Scientist: How does a binder hold on to a surface where exposed hydrophobic side chains lie among charged ones, beside a loop with polar backbone groups? That is the problem at this site on a lipolytic protein from Vibrio caribbeanicus.

The target sequence is: MKKLLILSVFLTYGLNFHYFNGELRKLKSFAINEQNFYKKIDEGIKHRVPSENPSVVFLGDSIMSGLRNHDLSLSNNVENWAIAGDTSKLLLERLLEYDLQGIQSIHLMIGINDLGRNASVEEVITNLNFIIDLLSLCQCEILLYNVLYTDGISRNNDIILQLNSLIDDLAELKSIKTVDLNWFVSEGEQLKSKYTNDGLHLNQSGYELWINKLILK

The starting minibinder, 69 residues long, is: DRRRRDREIADALYDIFRSLVFGAKSPSEAYRYLRKFYRALRRYIGSSEARDYVERLLSEYLEYRRRRR

In silico complex, binder last:
Amino acid sequence: MKKLLILSVFLTYGLNFHYFNGELRKLKSFAINEQNFYKKIDEGIKHRVPSENPSVVFLGDSIMSGLRNHDLSLSNNVENWAIAGDTSKLLLERLLEYDLQGIQSIHLMIGINDLGRNASVEEVITNLNFIIDLLSLCQCEILLYNVLYTDGISRNNDIILQLNSLIDDLAELKSIKTVDLNWFVSEGEQLKSKYTNDGLHLNQSGYELWINKLILK
Amino acid sequence: DRRRRDREIADALYDIFRSLVFGAKSPSEAYRYLRKFYRALRRYIGSSEARDYVERLLSEYLEYRRRRR
């Protein structure tokens, strides 16, 4: 009977709507928790006294942030200040609100989100130059990382290659050390599938390799 | 207009903070003056314009330090 079919369609829409709203609420709650986590990190750094600063700081976006999910207990004086989603501009803005006194070493990788938002390579390098000049006032060691290649689908590797060439030039100009993890996690200009589950972020094997190369004790 | 007045205030802040940064006793003190400069600018101009002012001052300060070595 046509009335039974019409009722079935309404019930299907109602069940799908209810399920969708439930999944949407879970997604919103997760996003709020992520924002609160990084907000606490930023506020904590912004308002601390310099004597509370660690010896070693990691700066960057979600790729650098992923190191938190792996054991860095080799030193009590290590902090990860990375914020997922950061661009070079956003990182610069929060660095202009920090006090970096007492830090001995800074590990910096940033730029992949800029490229994802269609910033030019020149714009990223301009922001990096400003960041490096600002960081030079902390009189600490700066390790400037090359941006990791992707699976070639998530981000254009030719643009990443161009950016990394300019990063190398910038590091030479500023007499600072570069770190190129692509040597280990990529083949040519492409991230190896064994080190990623989504073509952009490193998986556990990728981070373990990074930690082993980063911590040469 | 208001944009022009805000720009004139930013230029005056630049002169004040340039004196403070160049007179800093250490690079750490210069960094703290640059932070205060950025915050003061943000009261009158947007973040993009404020970063441009800070970058210009930082570049001048680093050049000044380089010449005095």

Colleague: All the structures and binding effects here are computed predictions, and none is a laboratory measurement. The binder's second helix lies along the target's E97 and the loop from Y98 to Q101. Its third helix meets the target's helical residues K89, L92, E93, F130 and D133, and both helices reach the target's L134 and L137.

Scientist: Is the candidate with P27→V and R39→E, both in the second helix, predicted to be a stronger binder?

Colleague: No, it's predicted to be weaker. The binder's P27 rests against the target's L137 and Q139, while R39 only grazes the target's E97. Losing proline's rigidity or putting an acid near E97 could be costly, but the candidate has no reliable pose to confirm either idea. The starting design remains the parent sequence, on which the next substitutions are made.

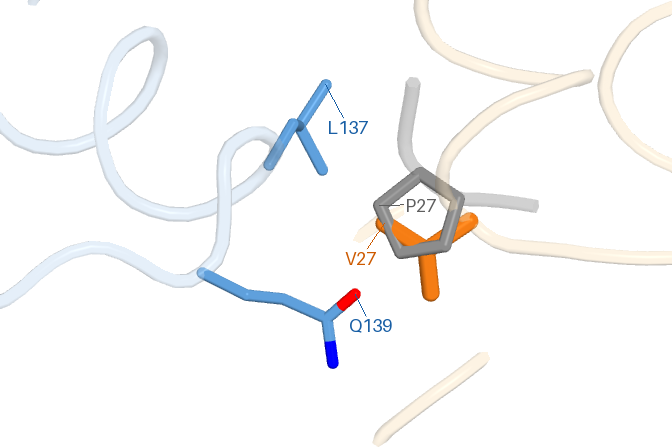
P27→V near the target's L137 and Q139, with the old side chain in gray, the new one in orange and target residues in blue. Here and below, any dashes link polar atoms that lie close in one sampled model; the discussion ignores those that don't recur across predictions.

Scientist: What is the impact of R35→I in the second helix with R65→M in the third?

Colleague: Predicted binding strength decreases. The binder's R35 forms a salt bridge with the target's D99 and a hydrogen bond to the backbone of its Y98. Isoleucine can make neither, and instead leans on the target's L96. Position 65 gives up only a faint touch on the target's L137, so the lost polar contacts seem the likelier cause.

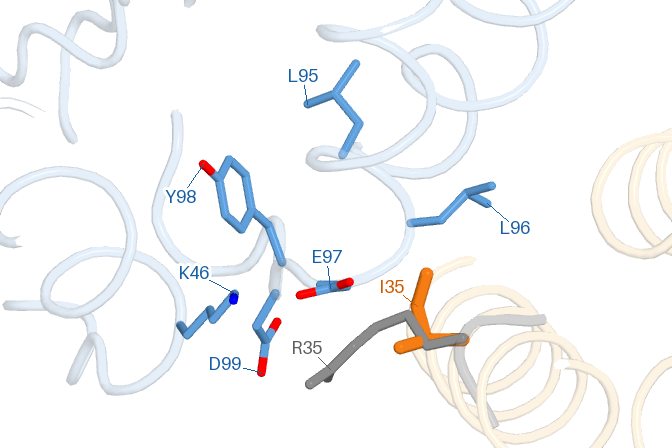
R35→I with the target's K46 and residues L95 to D99.

Scientist: Would you estimate that Y31→F and Y61→M, one in each of those helices, improve, impair or maintain binding?

Colleague: They likely impair it, and by a large predicted margin. The binder's Y31 hydrogen-bonds to the backbone of the target's L95 and sits against its L100, L134 and L137, while the binder's Y61 also covers L137. Phenylalanine lacks the hydroxyl, which may matter, but without a dependable model of the complex the two losses can't be separated.

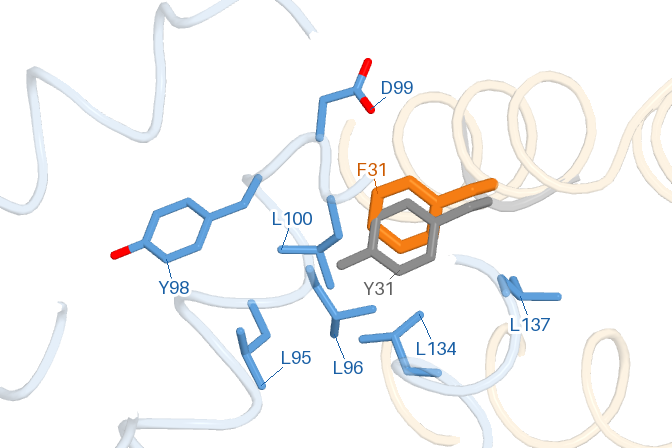
Y31→F among target residues including L95, L100, L134 and L137.

Scientist: Do S28→R and Y31→Q, with S47→R in the third helix, help or hurt?

Colleague: They help greatly in the prediction, and this becomes the parent sequence. The binder's Q31 trades tyrosine's bond to the target's L95 for hydrogen bonds to the backbone of Y98 and L100. A flexible amide that can both donate and accept plausibly suits that loop. The serines scarcely reach the target, whereas R28 bonds to the backbone of its L137 and C138, and R47 lies against its E93. The binder's R35 also switches its backbone bond from the target's Y98 to K46. This candidate alone can't apportion the credit.

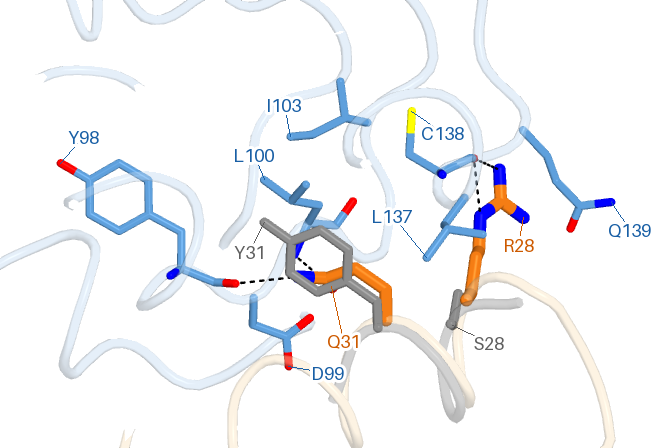
Y31→Q and S28→R with target residues including Y98, L100, L137 and C138.

Scientist: Should Q31→K with R32→E, in the second helix, make a stronger binder?

Colleague: No, a far weaker one is predicted, in a different pose. The backbone bonds from the binder's Q31 disappear, as do R32's salt bridge to the target's D99 and hydrogen bond to its Q101. Neither replacement finds a lasting contact. Lysine can't accept a hydrogen bond, and glutamate may be repelled by D99.

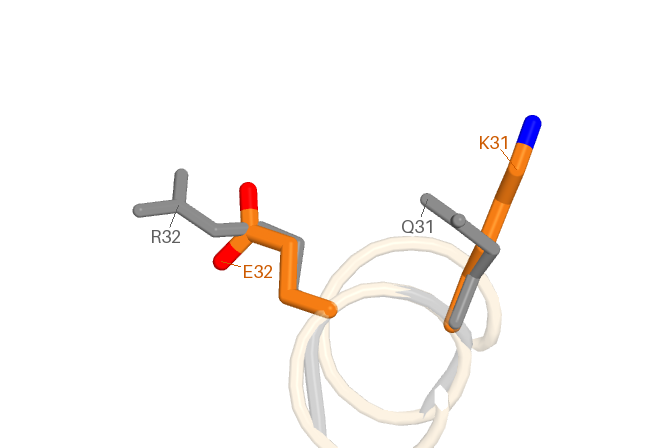
Q31→K and R32→E, with the old binder laid onto the new pose and no target residue near enough to draw.

Scientist: How do P27→I and Y61→H affect binding strength?

Colleague: It is predicted to fall sharply. In the parent sequence both residues touch the target's L137, and the candidate can't be placed with confidence. Proline may set the local helix geometry, and histidine offers a smaller, more polar ring to that leucine, so either could be responsible.

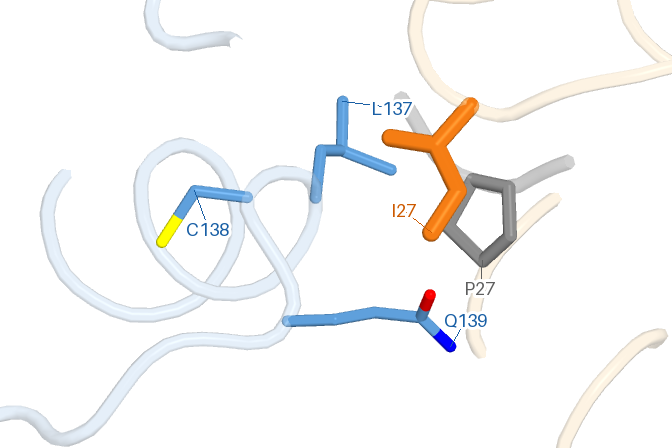
P27→I beside the target's L137, C138 and Q139.

Scientist: What's your estimate for R32→K with L62→K in the third helix?

Colleague: They likely impair binding severely, according to the model. The binder's K32 keeps the charge but loses the bridge to the target's D99 and hardly reaches its Q101. K62 adds a salt bridge to the target's D133, which leucine simply rests on, but also approaches its positive K174. That repulsion may offset the new pairing.

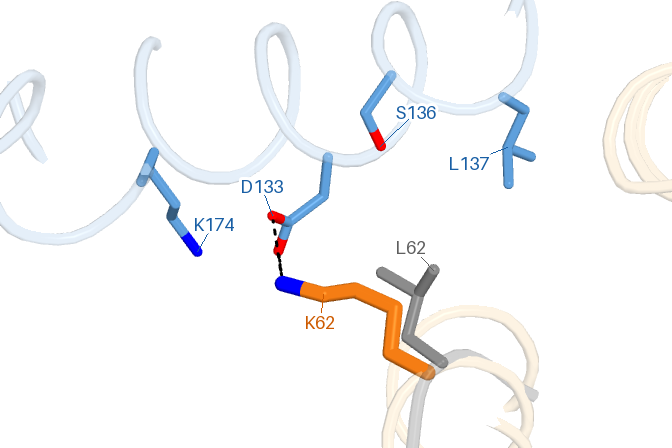
L62→K with the target's D133, S136, L137 and K174.

Scientist: Do R28→S and R47→H help or hurt?

Colleague: Neither, as predicted binding is about the same, so the parent sequence stays. The binder's S28 touches the target's Q101 in place of the bonds to L137 and C138, and H47 still lies against the target's E93. Both arginines therefore look replaceable. That points toward Q31 as the source of the earlier gain, though contact from position 47 may contribute.

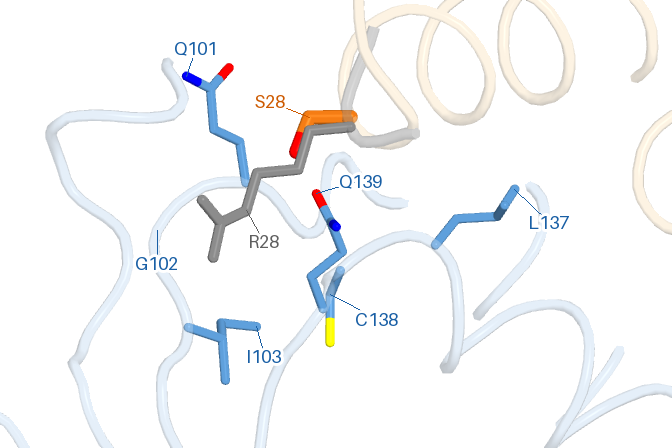
R28→S near target residues including Q101, L137 and C138.

Scientist: Is a stronger binder expected from Q31→Y with R51→Y in the third helix?

Colleague: No, a much weaker one is expected, with no trustworthy pose. The binder's R51 stretches across the target's K89, L92 and L96 and forms a salt bridge with its E93. Tyrosine can't supply that charge, and the amide at binder position 31 goes at the same time.

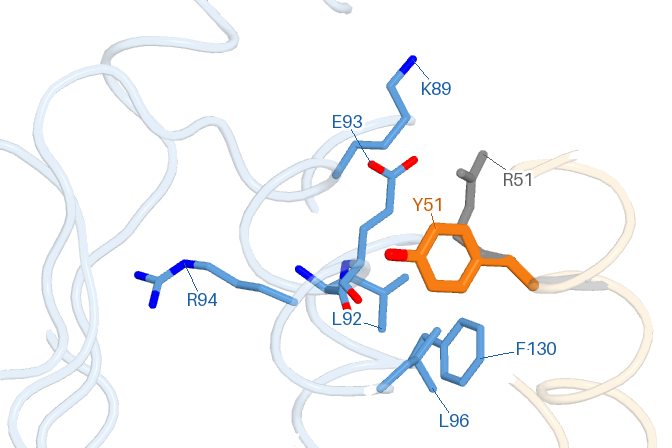
R51→Y, with the candidate laid onto the earlier design's pose, near target residues including K89, L92, E93 and L96.

Scientist: What do R51→F and L58→M, both in the third helix, do to binding strength?

Colleague: Computed binding strength drops steeply, and no convincing complex emerges. Phenylalanine again removes the charge facing the target's E93. The binder's L58 fits among the target's F130, D133, L134 and L137, where a more flexible methionine might sit less snugly. Both explanations remain open.

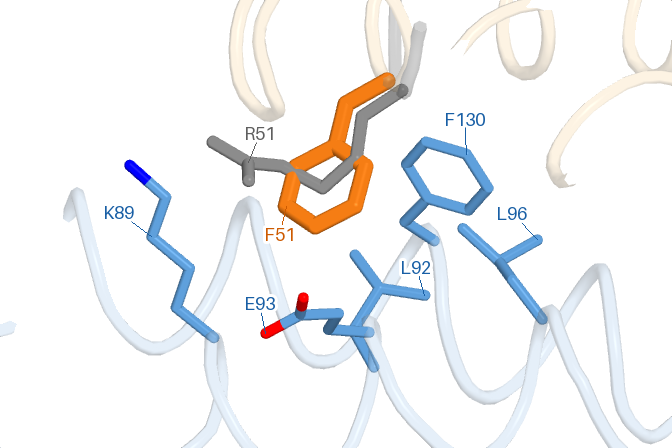
R51→F with the target's K89, L92, E93, L96 and F130.

Scientist: Would Q31→N with L62→A improve, impair or maintain binding?

Colleague: They likely impair it, by a wide margin in the prediction. Asparagine keeps the amide but is a carbon shorter, so it may not reach the backbone of the target's Y98 and L100. Alanine also removes most of the side chain that meets the target's D133. The pose is too uncertain to check either.

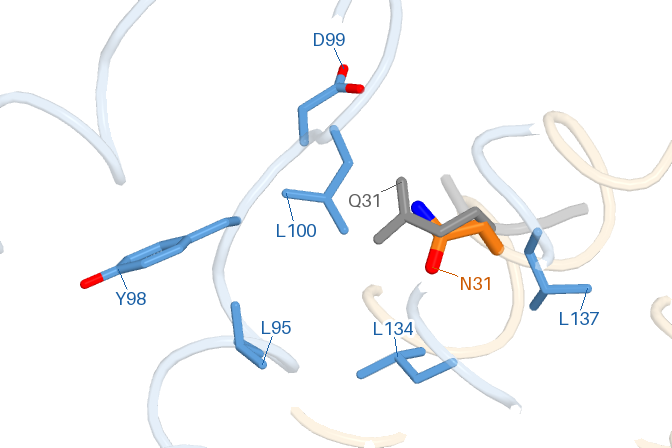
Q31→N near target residues including Y98, L100 and L137.

Scientist: Do S48→D and E55→L, in the third helix, help or hurt?

Colleague: They're predicted to help, and both pass into the parent sequence. The binder's E55 lies against the target's F130, while leucine reaches both F130 and L92, plausibly a better match for that nonpolar patch. Position 48 goes from no stable contact to a salt bridge with the target's K89, although it sits near the like-charged E93. Either substitution could carry the gain.

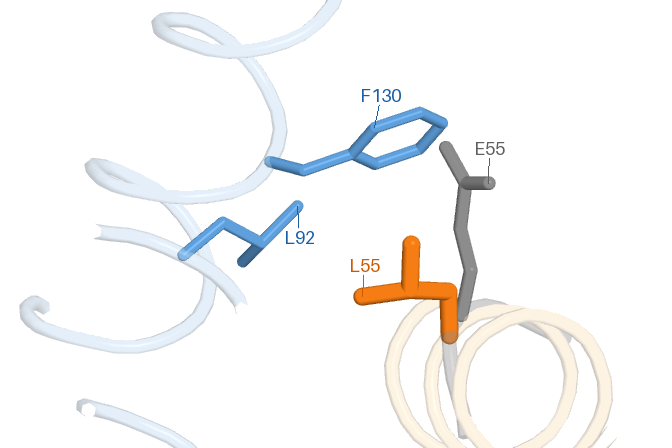
E55→L beside the target's L92 and F130.

Scientist: Is the candidate with Q31→F, R32→G and R47→P modelled as a stronger binder?

Colleague: No, it's modelled as far weaker. The binder's F31 nestles against the target's Y98, L100, L134 and L137, but makes none of glutamine's hydrogen bonds. G32 lets go of the target's D99 and Q101, and P47 of its E93. The extra hydrophobic contact apparently doesn't compensate, and glycine and proline may also unsettle the helices.

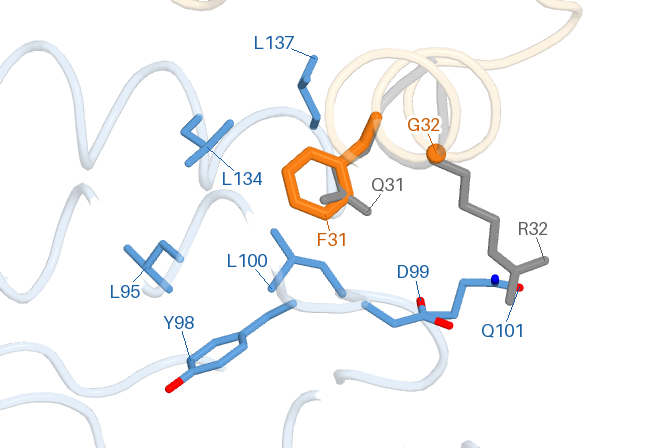
Q31→F and R32→G with target residues including Y98 to Q101, L134 and L137.

Scientist: What is the effect of R39→D with L55→F?

Colleague: Predicted binding strength decreases greatly. In this parent sequence R39 hydrogen-bonds to the backbone of the target's E97, and aspartate instead puts a negative charge beside that acid. The binder's F55 keeps the target's F130 but loses L92, so shape may matter there as well as hydrophobicity. The binder's R32 also loses its bridge to the target's D99.

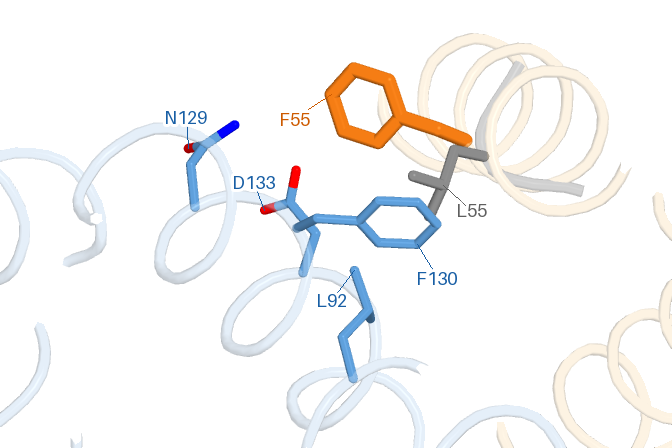
L55→F with the target's L92, N129, F130 and D133.

Scientist: How would you judge Q31→Y and R47→S, together with I45→V in the second helix?

Colleague: They likely impair binding, with a large computed loss. The binder's Y31 bonds to the backbone of the target's L95 and Y98 but not L100, which suggests that the choice of backbone partner matters. S47 only brushes the target's E93, another possible cost. Neither residue at binder position 45 holds a contact, so the interface says little about that substitution.

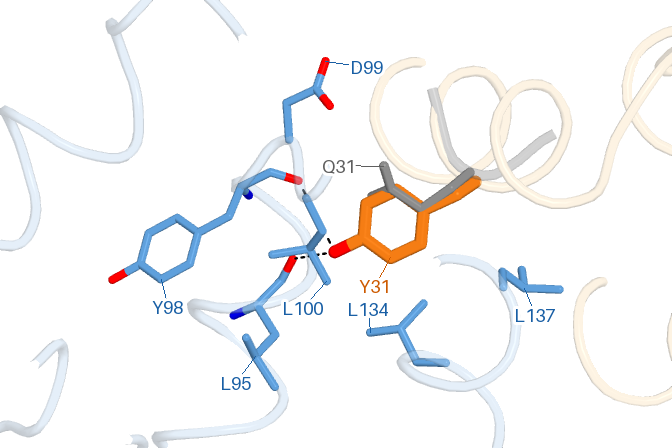
Q31→Y among target residues including L95, Y98 and L100.

Scientist: Does Y38→N, in the second helix, with R47→N help or hurt?

Colleague: It hurts badly in the prediction. The ring of the binder's Y38 covers the target's L96 and E97, which the small asparagine scarcely reaches. N47 loses the target's E93, and the binder's V54 also comes away from L96. Uncovering that leucine may explain part of the loss.

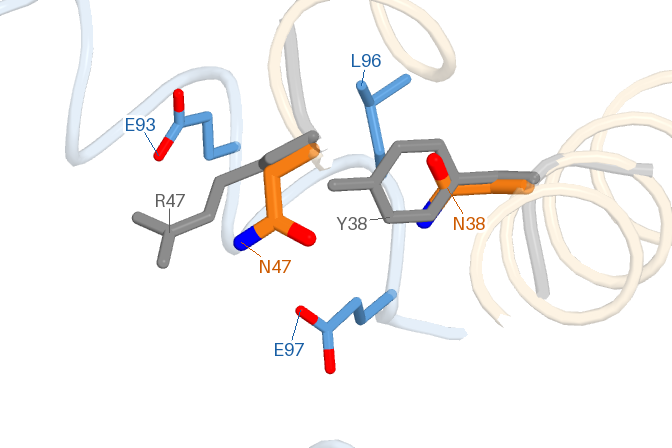
Y38→N and R47→N with the target's E93, L96 and E97.

Scientist: Are F37→L and R39→L, in the second helix, predicted to give a stronger binder?

Colleague: Yes, stronger by prediction, and both are kept. The binder's L39 rests against the target's E97 instead of bonding to its backbone, and the binder's R42 and R47 now form salt bridges with that acid. In exchange, R47 leaves the target's E93, D48 loses its bridge to the target's K89, and R35 comes off the target's D99. The rearrangement around E97 may explain the gain, although the R42 bridge also appears in losing candidates. Binder position 37 makes no regular contact before or after, so any effect there is presumably indirect.

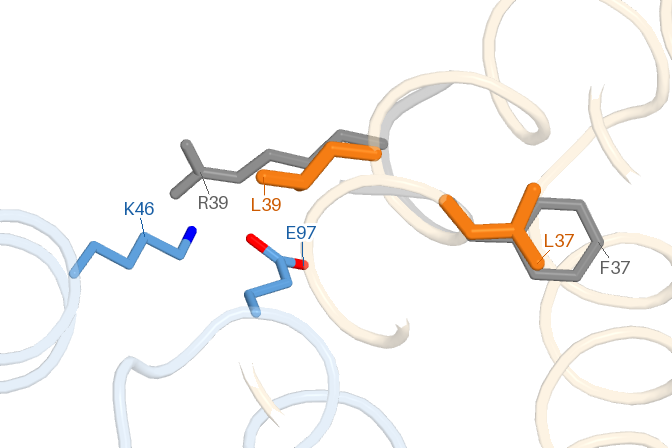
R39→L and F37→L with the target's K46 and E97.

Scientist: Which design comes out best overall?

Colleague: That one, which is predicted to bind far better than the start and has a confidently modelled interface. It carries S28→R, Y31→Q, F37→L, R39→L, S47→R, S48→D and E55→L.

Its sequence is: DRRRRDREIADALYDIFRSLVFGAKSPREAQRYLRKLYLALRRYIGRDEARDYVLRLLSEYLEYRRRRR

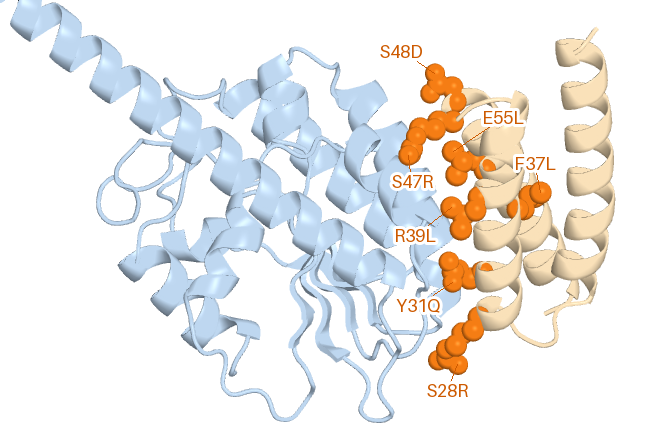
The whole final complex, with the target in pale blue, the binder in pale orange and side chains that differ from the start as orange spheres.

Scientist: So what does this target want from a binder?

Colleague: The predictions favor glutamine at binder position 31, long enough to hydrogen-bond to the backbone of the target's Y98 and L100. Around it they favor nonpolar cover, with the binder's P27, L58 and Y61 on the target's L137, Y38 on its L96, and L55 across its L92 and F130. At the acidic edge they favor arginines, with the binder's R51 facing the target's E93 and R42 and R47 facing its E97, helped by leucine at binder position 39. The binder's R35 supplies further backbone bonds and R32 meets the target's Q101, while R28 seems dispensable despite its contacts.

The predictions disfavor candidates that replace the binder's Q31 with an aromatic, shorter or charged residue, put acids at its positions 32 or 39, shrink its Y38, or swap its R51 for a ring. Because the substitutions come in groups, each of these preferences is an inference. Together they favor a binder that hydrogen-bonds to the loop backbone, covers the exposed leucines and meets the acids with positive charge.